Tuning a minibinder against a restriction endonuclease domain

The target is a restriction endonuclease domain-containing protein from Pseudomonadota, and the sequence here may cover just one domain of it. The binding site is mostly helical, with a stretch of hydrophobic side chains bordered by polar and charged ones.

Target sequence: MFQLEVKRWLMEYRFPPSDGWNLTVDVDAMERANGGRHTAGKKEVAAVAEAALRSAGAHIVAHPVHGRADMVATKPGAPTFVIEVEGDSSRQKEQAMYSALGQLILSMGSADENIKYLLAVPDSKEWERQLLKIPARVKLQLGLEALLVSERGIRLV

Starting minibinder, 63 residues long: DEEEFFERFLRFLVREFRRGPSEPSLRAFERAYRIFARRLPDRRGRRRRYRRAYERMRRRLAA

Structure prediction before any mutation:
Amino acid sequence: MFQLEVKRWLMEYRFPPSDGWNLTVDVDAMERANGGRHTAGKKEVAAVAEAALRSAGAHIVAHPVHGRADMVATKPGAPTFVIEVEGDSSRQKEQAMYSALGQLILSMGSADENIKYLLAVPDSKEWERQLLKIPARVKLQLGLEALLVSERGIRLV
Amino acid sequence: DEEEFFERFLRFLVREFRRGPSEPSLRAFERAYRIFARRLPDRRGRRRRYRRAYERMRRRLAA
């Protein structure tokens, strides 16, 4: 499951705009498979996912405050969710996980904000194994949720 | 356990800094250290080792 697909399904199951979520989604050229070498069929799959995001009402733009984040979700009466998303690639999953955590840590420390942090990855045994390495106490201290995402749903780790 | 996770994560952040030194990568290391290391036992001089690593990285950014 590519990164942009993870963003789509996370929106649909956790942050649907139809349920009052204001969602920004940062999408880059690599996710769109624009230019360069890409896995066969990635461009078509990415286009479907981006169209689903737009059709549901997500804003395809970098967040003005949390621009490093892949997604930012807000709703009246809820905390702000700052979200890092990883998809399947040639990169080792442990290294991708630590990189995403590093990005989330850079977002931390905003004063006077009710913020929760999310790490969202494809629902696979390999990704689950990596997320299980994050101790529950560490997730609590960070205000972090770790999610496994598929076209059939999401699972909290 | 929590100690092993923290050690691996900080080592990853040091490696990332060495591959591409930058202020954001140094700050990520600093924040990760502040969140985690103060709440764990100081086994075999762990706090001193990471403080020294931070100082070396900071000096490398200062031209």

All the structures here are computed, so every effect on binding is a prediction rather than a measurement.

The binder meets the site with two helices. From helix 1, F5, F9 and F12 lie along the target surface around Y98 and L101. From helix 2, R27, A28 and R31 gather at target L106, while I35, F36 and R39 sit near target Q141 and L142. Each variant makes one substitution in the binder and is compared with the reference, the best design so far, which at first is the starting sequence.

Q: What does R8Y do in helix 1?

A: It is predicted to be harmless, with no clear gain. The arginine forms a salt bridge with target E94 but also sits near the positive charge of target K133. Tyrosine removes that potential repulsion, hydrogen bonds to E94 and rests against target Y98. The two arrangements seem to be worth about the same, and R8 stays.

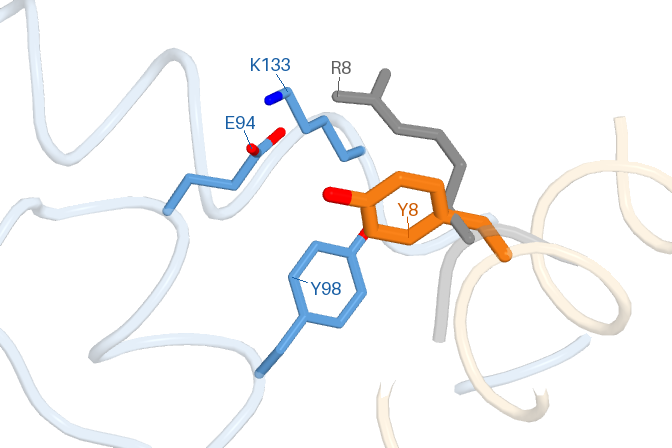
R8Y near target E94, Y98 and K133, with the old side chain in gray, the new one in orange and target residues in blue. Here and below, any dashes link polar atoms that lie close in one sampled model; the description keeps to bonds found in a majority of the models.

Q: How does F12L fare, a turn farther along?

A: This substitution is computed to be unfavorable. Phenylalanine lies against target Q95, Y98 and S99, whereas the leucine cannot be placed reliably. A broad, flat ring may suit this surface better than a smaller branched side chain, though the uncertain structure leaves that an inference. The reference keeps F12.

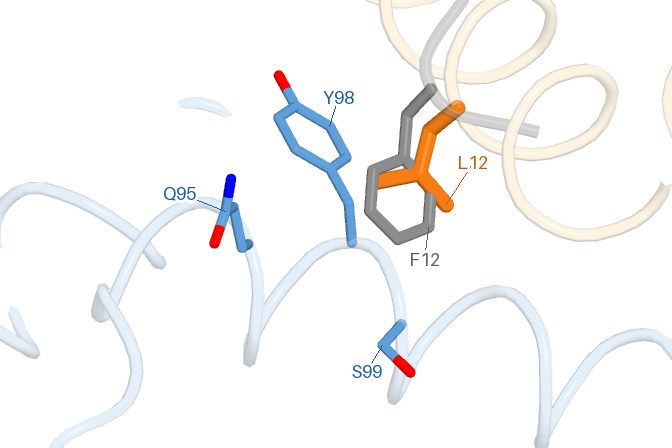
F12L beside target Q95, Y98 and S99.

Q: What happens with R31W in helix 2?

A: It is predicted to be harmful, and is dropped. The slender arginine runs alongside target I105 and hydrogen bonds to the target backbone at I105, L106 and M108. There is no dependable structure for the tryptophan variant, but its bulky, rigid ring may be hard to fit into the same space.

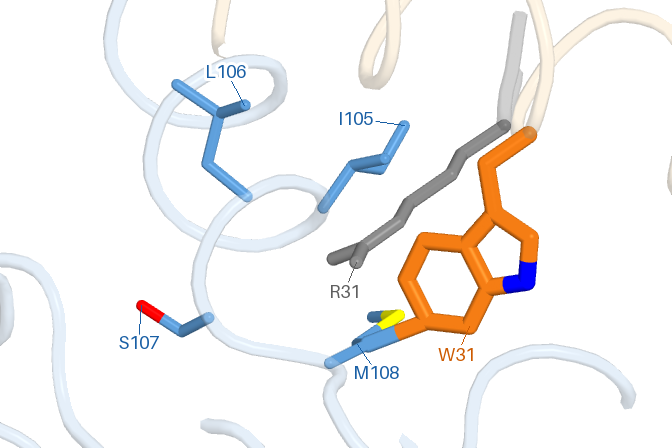
R31W with target I105, L106, S107 and M108.

Q: And A28L, also in helix 2?

A: The computed effect is neutral. Alanine touches only target L106, and leucine extends that contact to target G102 and I105. There is evidently room for a larger side chain, but covering more surface does not by itself improve the design. A28 stays in the reference.

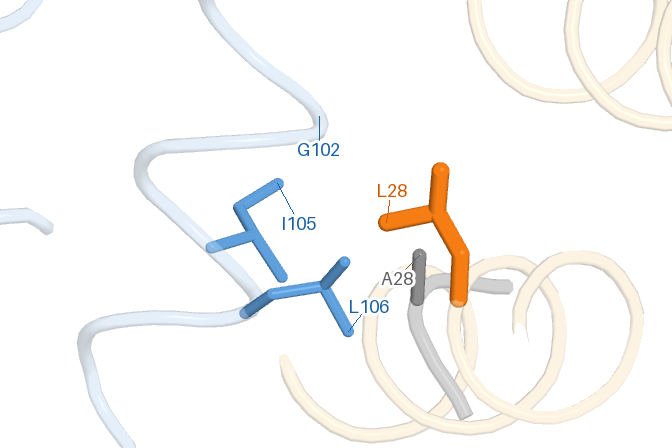
A28L alongside target G102, I105 and L106.

Q: What comes of R39L, farther down helix 2?

A: It is predicted to be very helpful, and this variant becomes the reference. Arginine leans on target Q141. Leucine instead settles against target R137 and V138, with a backbone hydrogen bond to R137. Elsewhere, binder F5 gains contact with target K133 and binder R8 with target Y98, while binder F36 loses target V138.

A plausible reading is that leucine offers a better hydrophobic fit while removing a positive charge from the neighborhood of target R137. With several contacts shifting together, none can be singled out as the cause.

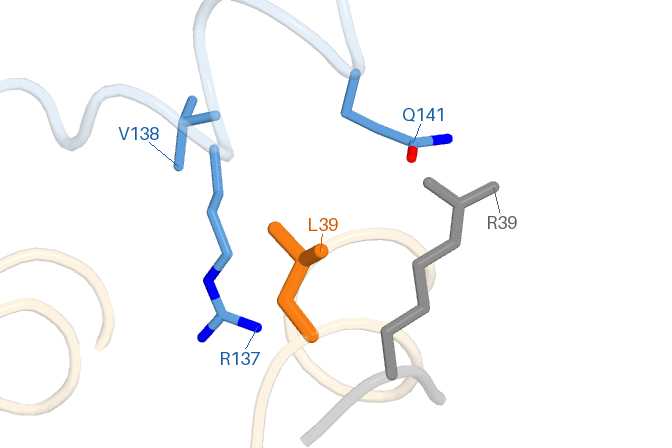
R39L among target R137, V138 and Q141.

Q: With L39 in place, what does R31D do?

A: The charge reversal is predicted to be harmless, though it brings no gain and is not kept. Aspartate gives up the hydrogen bonds to the backbone of target I105 and L106, and only grazes I105. Meanwhile, target V138 regains contact with binder F36 and loses it with binder F6. The arginine's hydrogen bonds look dispensable in this reference, which suggests that the earlier trouble with tryptophan comes from its bulk.

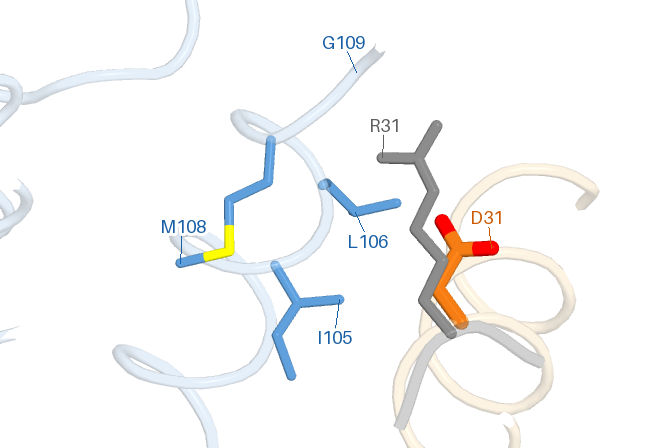
R31D near target I105, L106, M108 and G109.

Q: Back in helix 1, how does F6H compare?

A: It is computed to be neutral, so the reference is unchanged. Phenylalanine rests on target V138, which the more polar histidine hardly reaches, and binder F5 also loses touch with target K133. The phenyl ring at position 6 seems to contribute little overall.

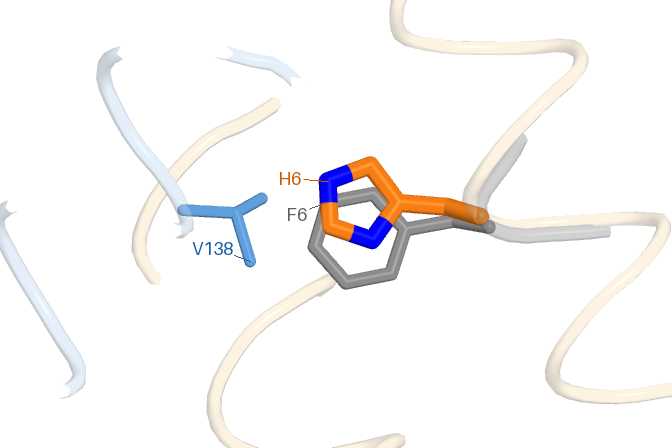
F6H next to target V138.

Q: What about E2N, near the start of helix 1?

A: This one is predicted to be harmful. Glutamate touches target P135 and forms a salt bridge with target R137. Asparagine preserves the proline contact but has no charge to pair with the arginine. The lost salt bridge is the likely cost, and E2 is retained.

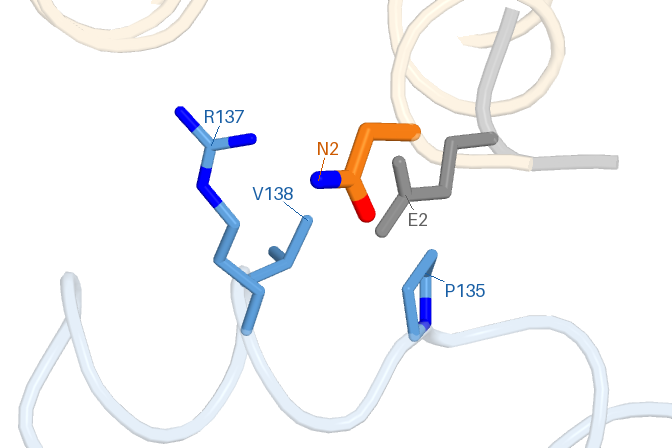
E2N with target P135, R137 and V138.

Q: What does E2D do at the same position?

A: It is predicted to be harmless. Aspartate keeps both the contact with target P135 and the salt bridge with target R137. Because aspartate and asparagine are nearly the same size, their different outcomes point to negative charge mattering more than side-chain length. With nothing gained, the reference keeps its glutamate.

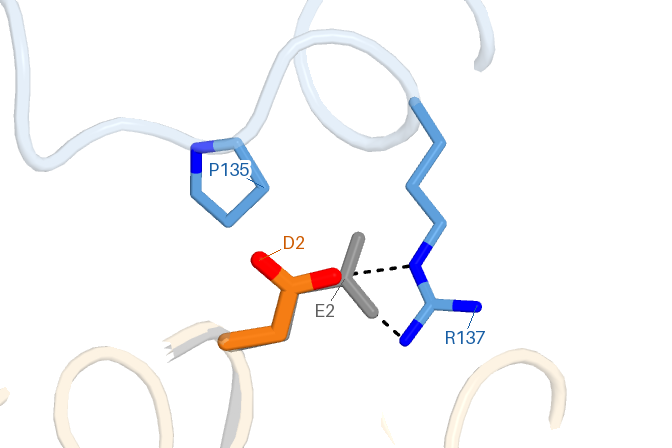
E2D beside target P135 and R137.

Q: How does R8H fare in helix 1?

A: The computed result is essentially unchanged, and R8 remains. Histidine holds on to target Y98 but loses the salt bridge with target E94. Together with the tyrosine variant, this suggests that the bridge is optional. Charged groups also interact well with water, so pairing them at an interface does not always bring a net benefit.

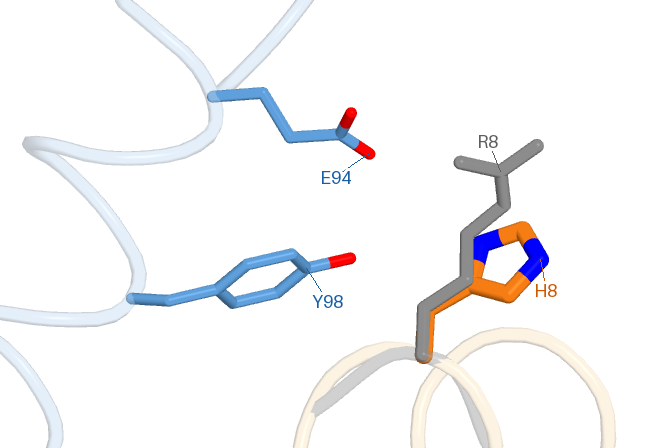
R8H near target E94 and Y98.

Q: What is the effect of F5I, a turn earlier?

A: It is computed to be strongly unfavorable, and is discarded. Phenylalanine nestles among target Y98, L101, K133, I134 and P135, spanning separate stretches of the target chain. The position of the isoleucine is too uncertain to interpret. Being shorter and branched close to the backbone, it probably cannot fill the space as the ring does.

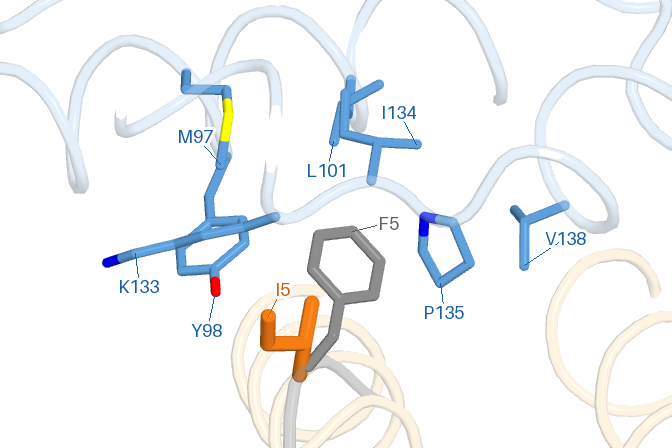
F5I among target M97, Y98, L101, K133, I134, P135 and V138.

Q: Over in helix 2, what does R27Y change?

A: The substitution is predicted to be harmless, without being helpful. Arginine lies against target L106, while tyrosine only brushes target I105, L106 and M108. The ring appears to find no snug place there, and loosening the original contact costs little. R27 stays.

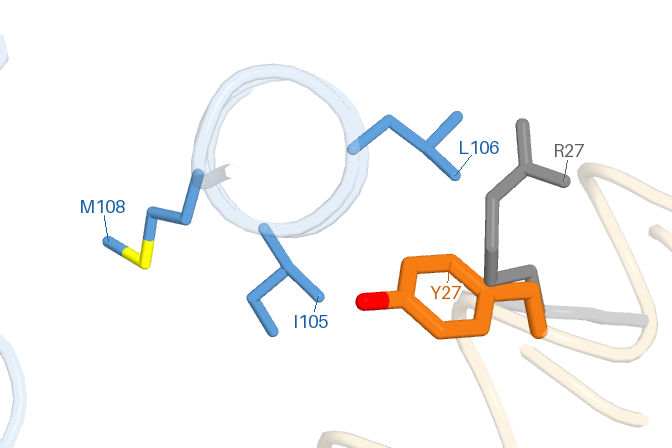
R27Y alongside target I105, L106 and M108.

Q: What happens with F5Y in helix 1?

A: It is predicted to be harmful, though less so than isoleucine. Tyrosine still meets target Y98, K133, I134 and P135 but loses target L101, while binder F9 picks up target G102. The added hydroxyl may keep the ring from seating fully in its hydrophobic surroundings. Both variants at position 5 suggest a close fit to phenylalanine, which is kept.

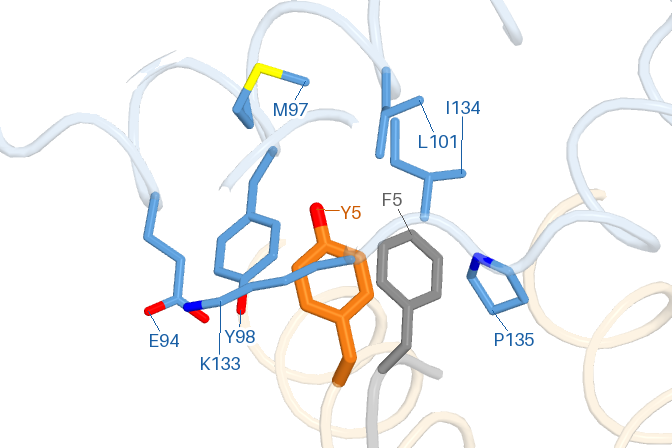
F5Y with target E94, M97, Y98, L101, K133, I134 and P135.

Q: How does A28I compare in helix 2?

A: It is computed to be favorable, and joins L39 in the new reference. Isoleucine keeps alanine's contact with target L106 and reaches target G102, where the absence of a side chain leaves room. Leucine reaches those residues too without any benefit, so the contacts alone do not explain the difference. Isoleucine's branch near the backbone may simply match the surface better.

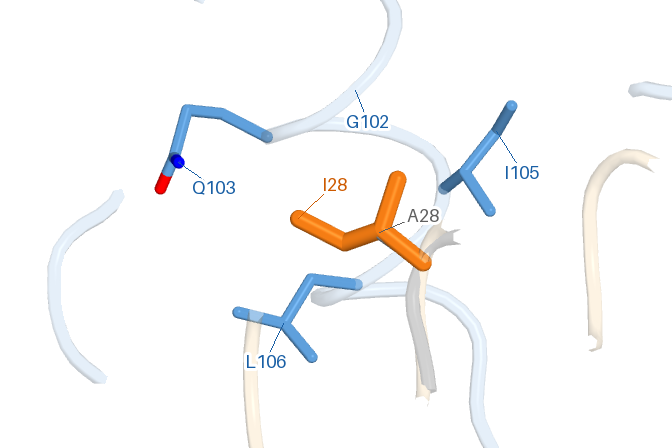
A28I near target G102, Q103, I105 and L106.

Q: On that reference, what does F6L do in helix 1?

A: It is predicted to be helpful, and is carried forward. Leucine touches target V138 just as phenylalanine does, and the differences appear elsewhere. Binder F5 and F36 both gain contact with V138, and binder E16 forms a salt bridge with target R91. Binder L39 loses its contact with V138 and its backbone hydrogen bond to target R137.

A smaller side chain that is still hydrophobic may let the helices settle better around V138. That would also fit the neutral result for histidine, which is smaller than phenylalanine but polar.

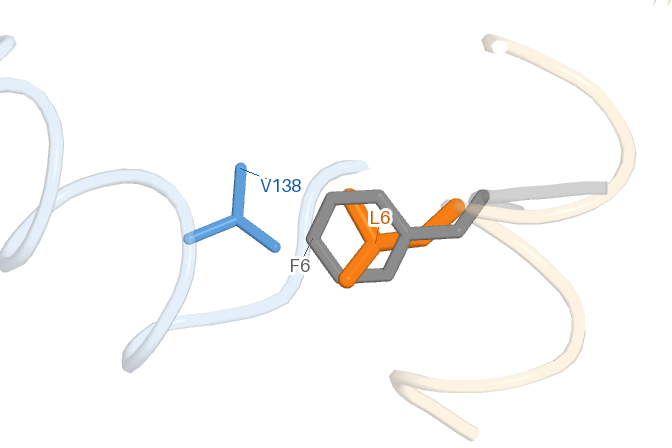
F6L next to target V138.

Q: What comes of E16P, later in helix 1?

A: This variant is computed to be strongly unfavorable, so E16 stays. The salt bridge with target R91 disappears, and proline makes no lasting contact with the target. Binder F5 also loses target L101, while binder I35 gains target Q141. Proline lacks the backbone hydrogen that a helix uses for hydrogen bonding, so distortion of helix 1 may matter more than the missing charge.

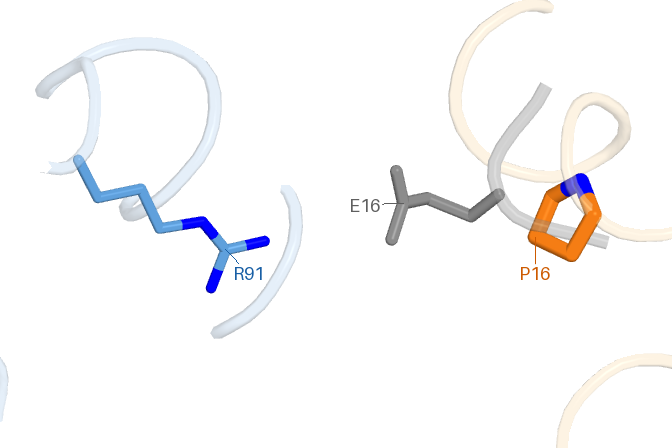
E16P beside target R91.

Q: What does P24E do near the start of helix 2?

A: It is predicted to be harmless but no improvement, and is not adopted. Proline only skims target L106, whereas glutamate lies against it and forms a salt bridge with target R68. At the same time, the bridge between binder E16 and target R91 is lost. The changes may cancel, or neither bridge may be worth much.

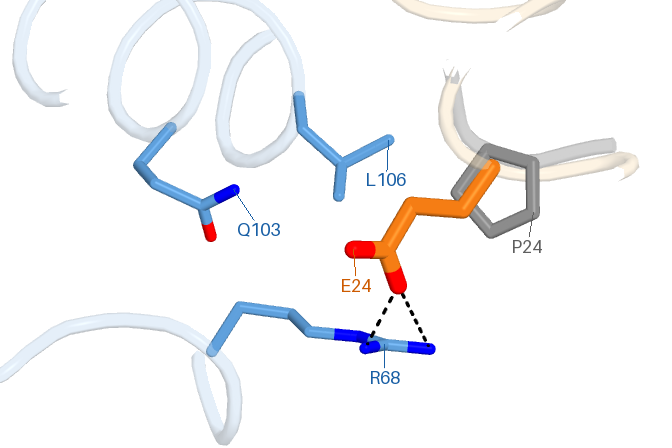
P24E with target R68, Q103 and L106.

The best design overall is F6L/A28I/R39L. It is computed to be far more favorable than the start, and its interface is predicted with confidence.

Final sequence: DEEEFLERFLRFLVREFRRGPSEPSLRIFERAYRIFARLLPDRRGRRRRYRRAYERMRRRLAA

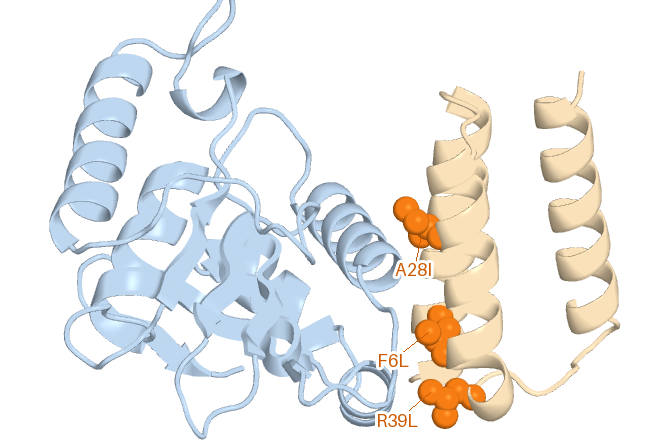
The whole final complex, with the target in pale blue, the binder in pale orange and the side chains of F6L/A28I/R39L as orange spheres.

For this target, the predictions favor a hydrophobic binder face with well-matched shapes. In helix 1, that means phenylalanine at position 5, between target L101 and P135, and at position 12, against target Y98. Aliphatic side chains do best at three other positions: leucine at 6 against target V138, isoleucine at 28 over target G102 and L106, and leucine at 39 beside target R137, which gives the largest predicted gain. Binder F9, I35 and F36 complete the modelled face, although no variant tests them.

Around that face, the predictions favor a negative charge at binder position 2, either glutamate or aspartate, to pair with target R137. Glutamate at binder position 16 suits the helix and can reach target R91, while binder positions 8, 24 and 27 tolerate the alternatives tried. The binder changes they argue against most are proline at 16 and isoleucine at 5, followed by tyrosine at 5, leucine at 12, tryptophan at 31 and uncharged asparagine at 2.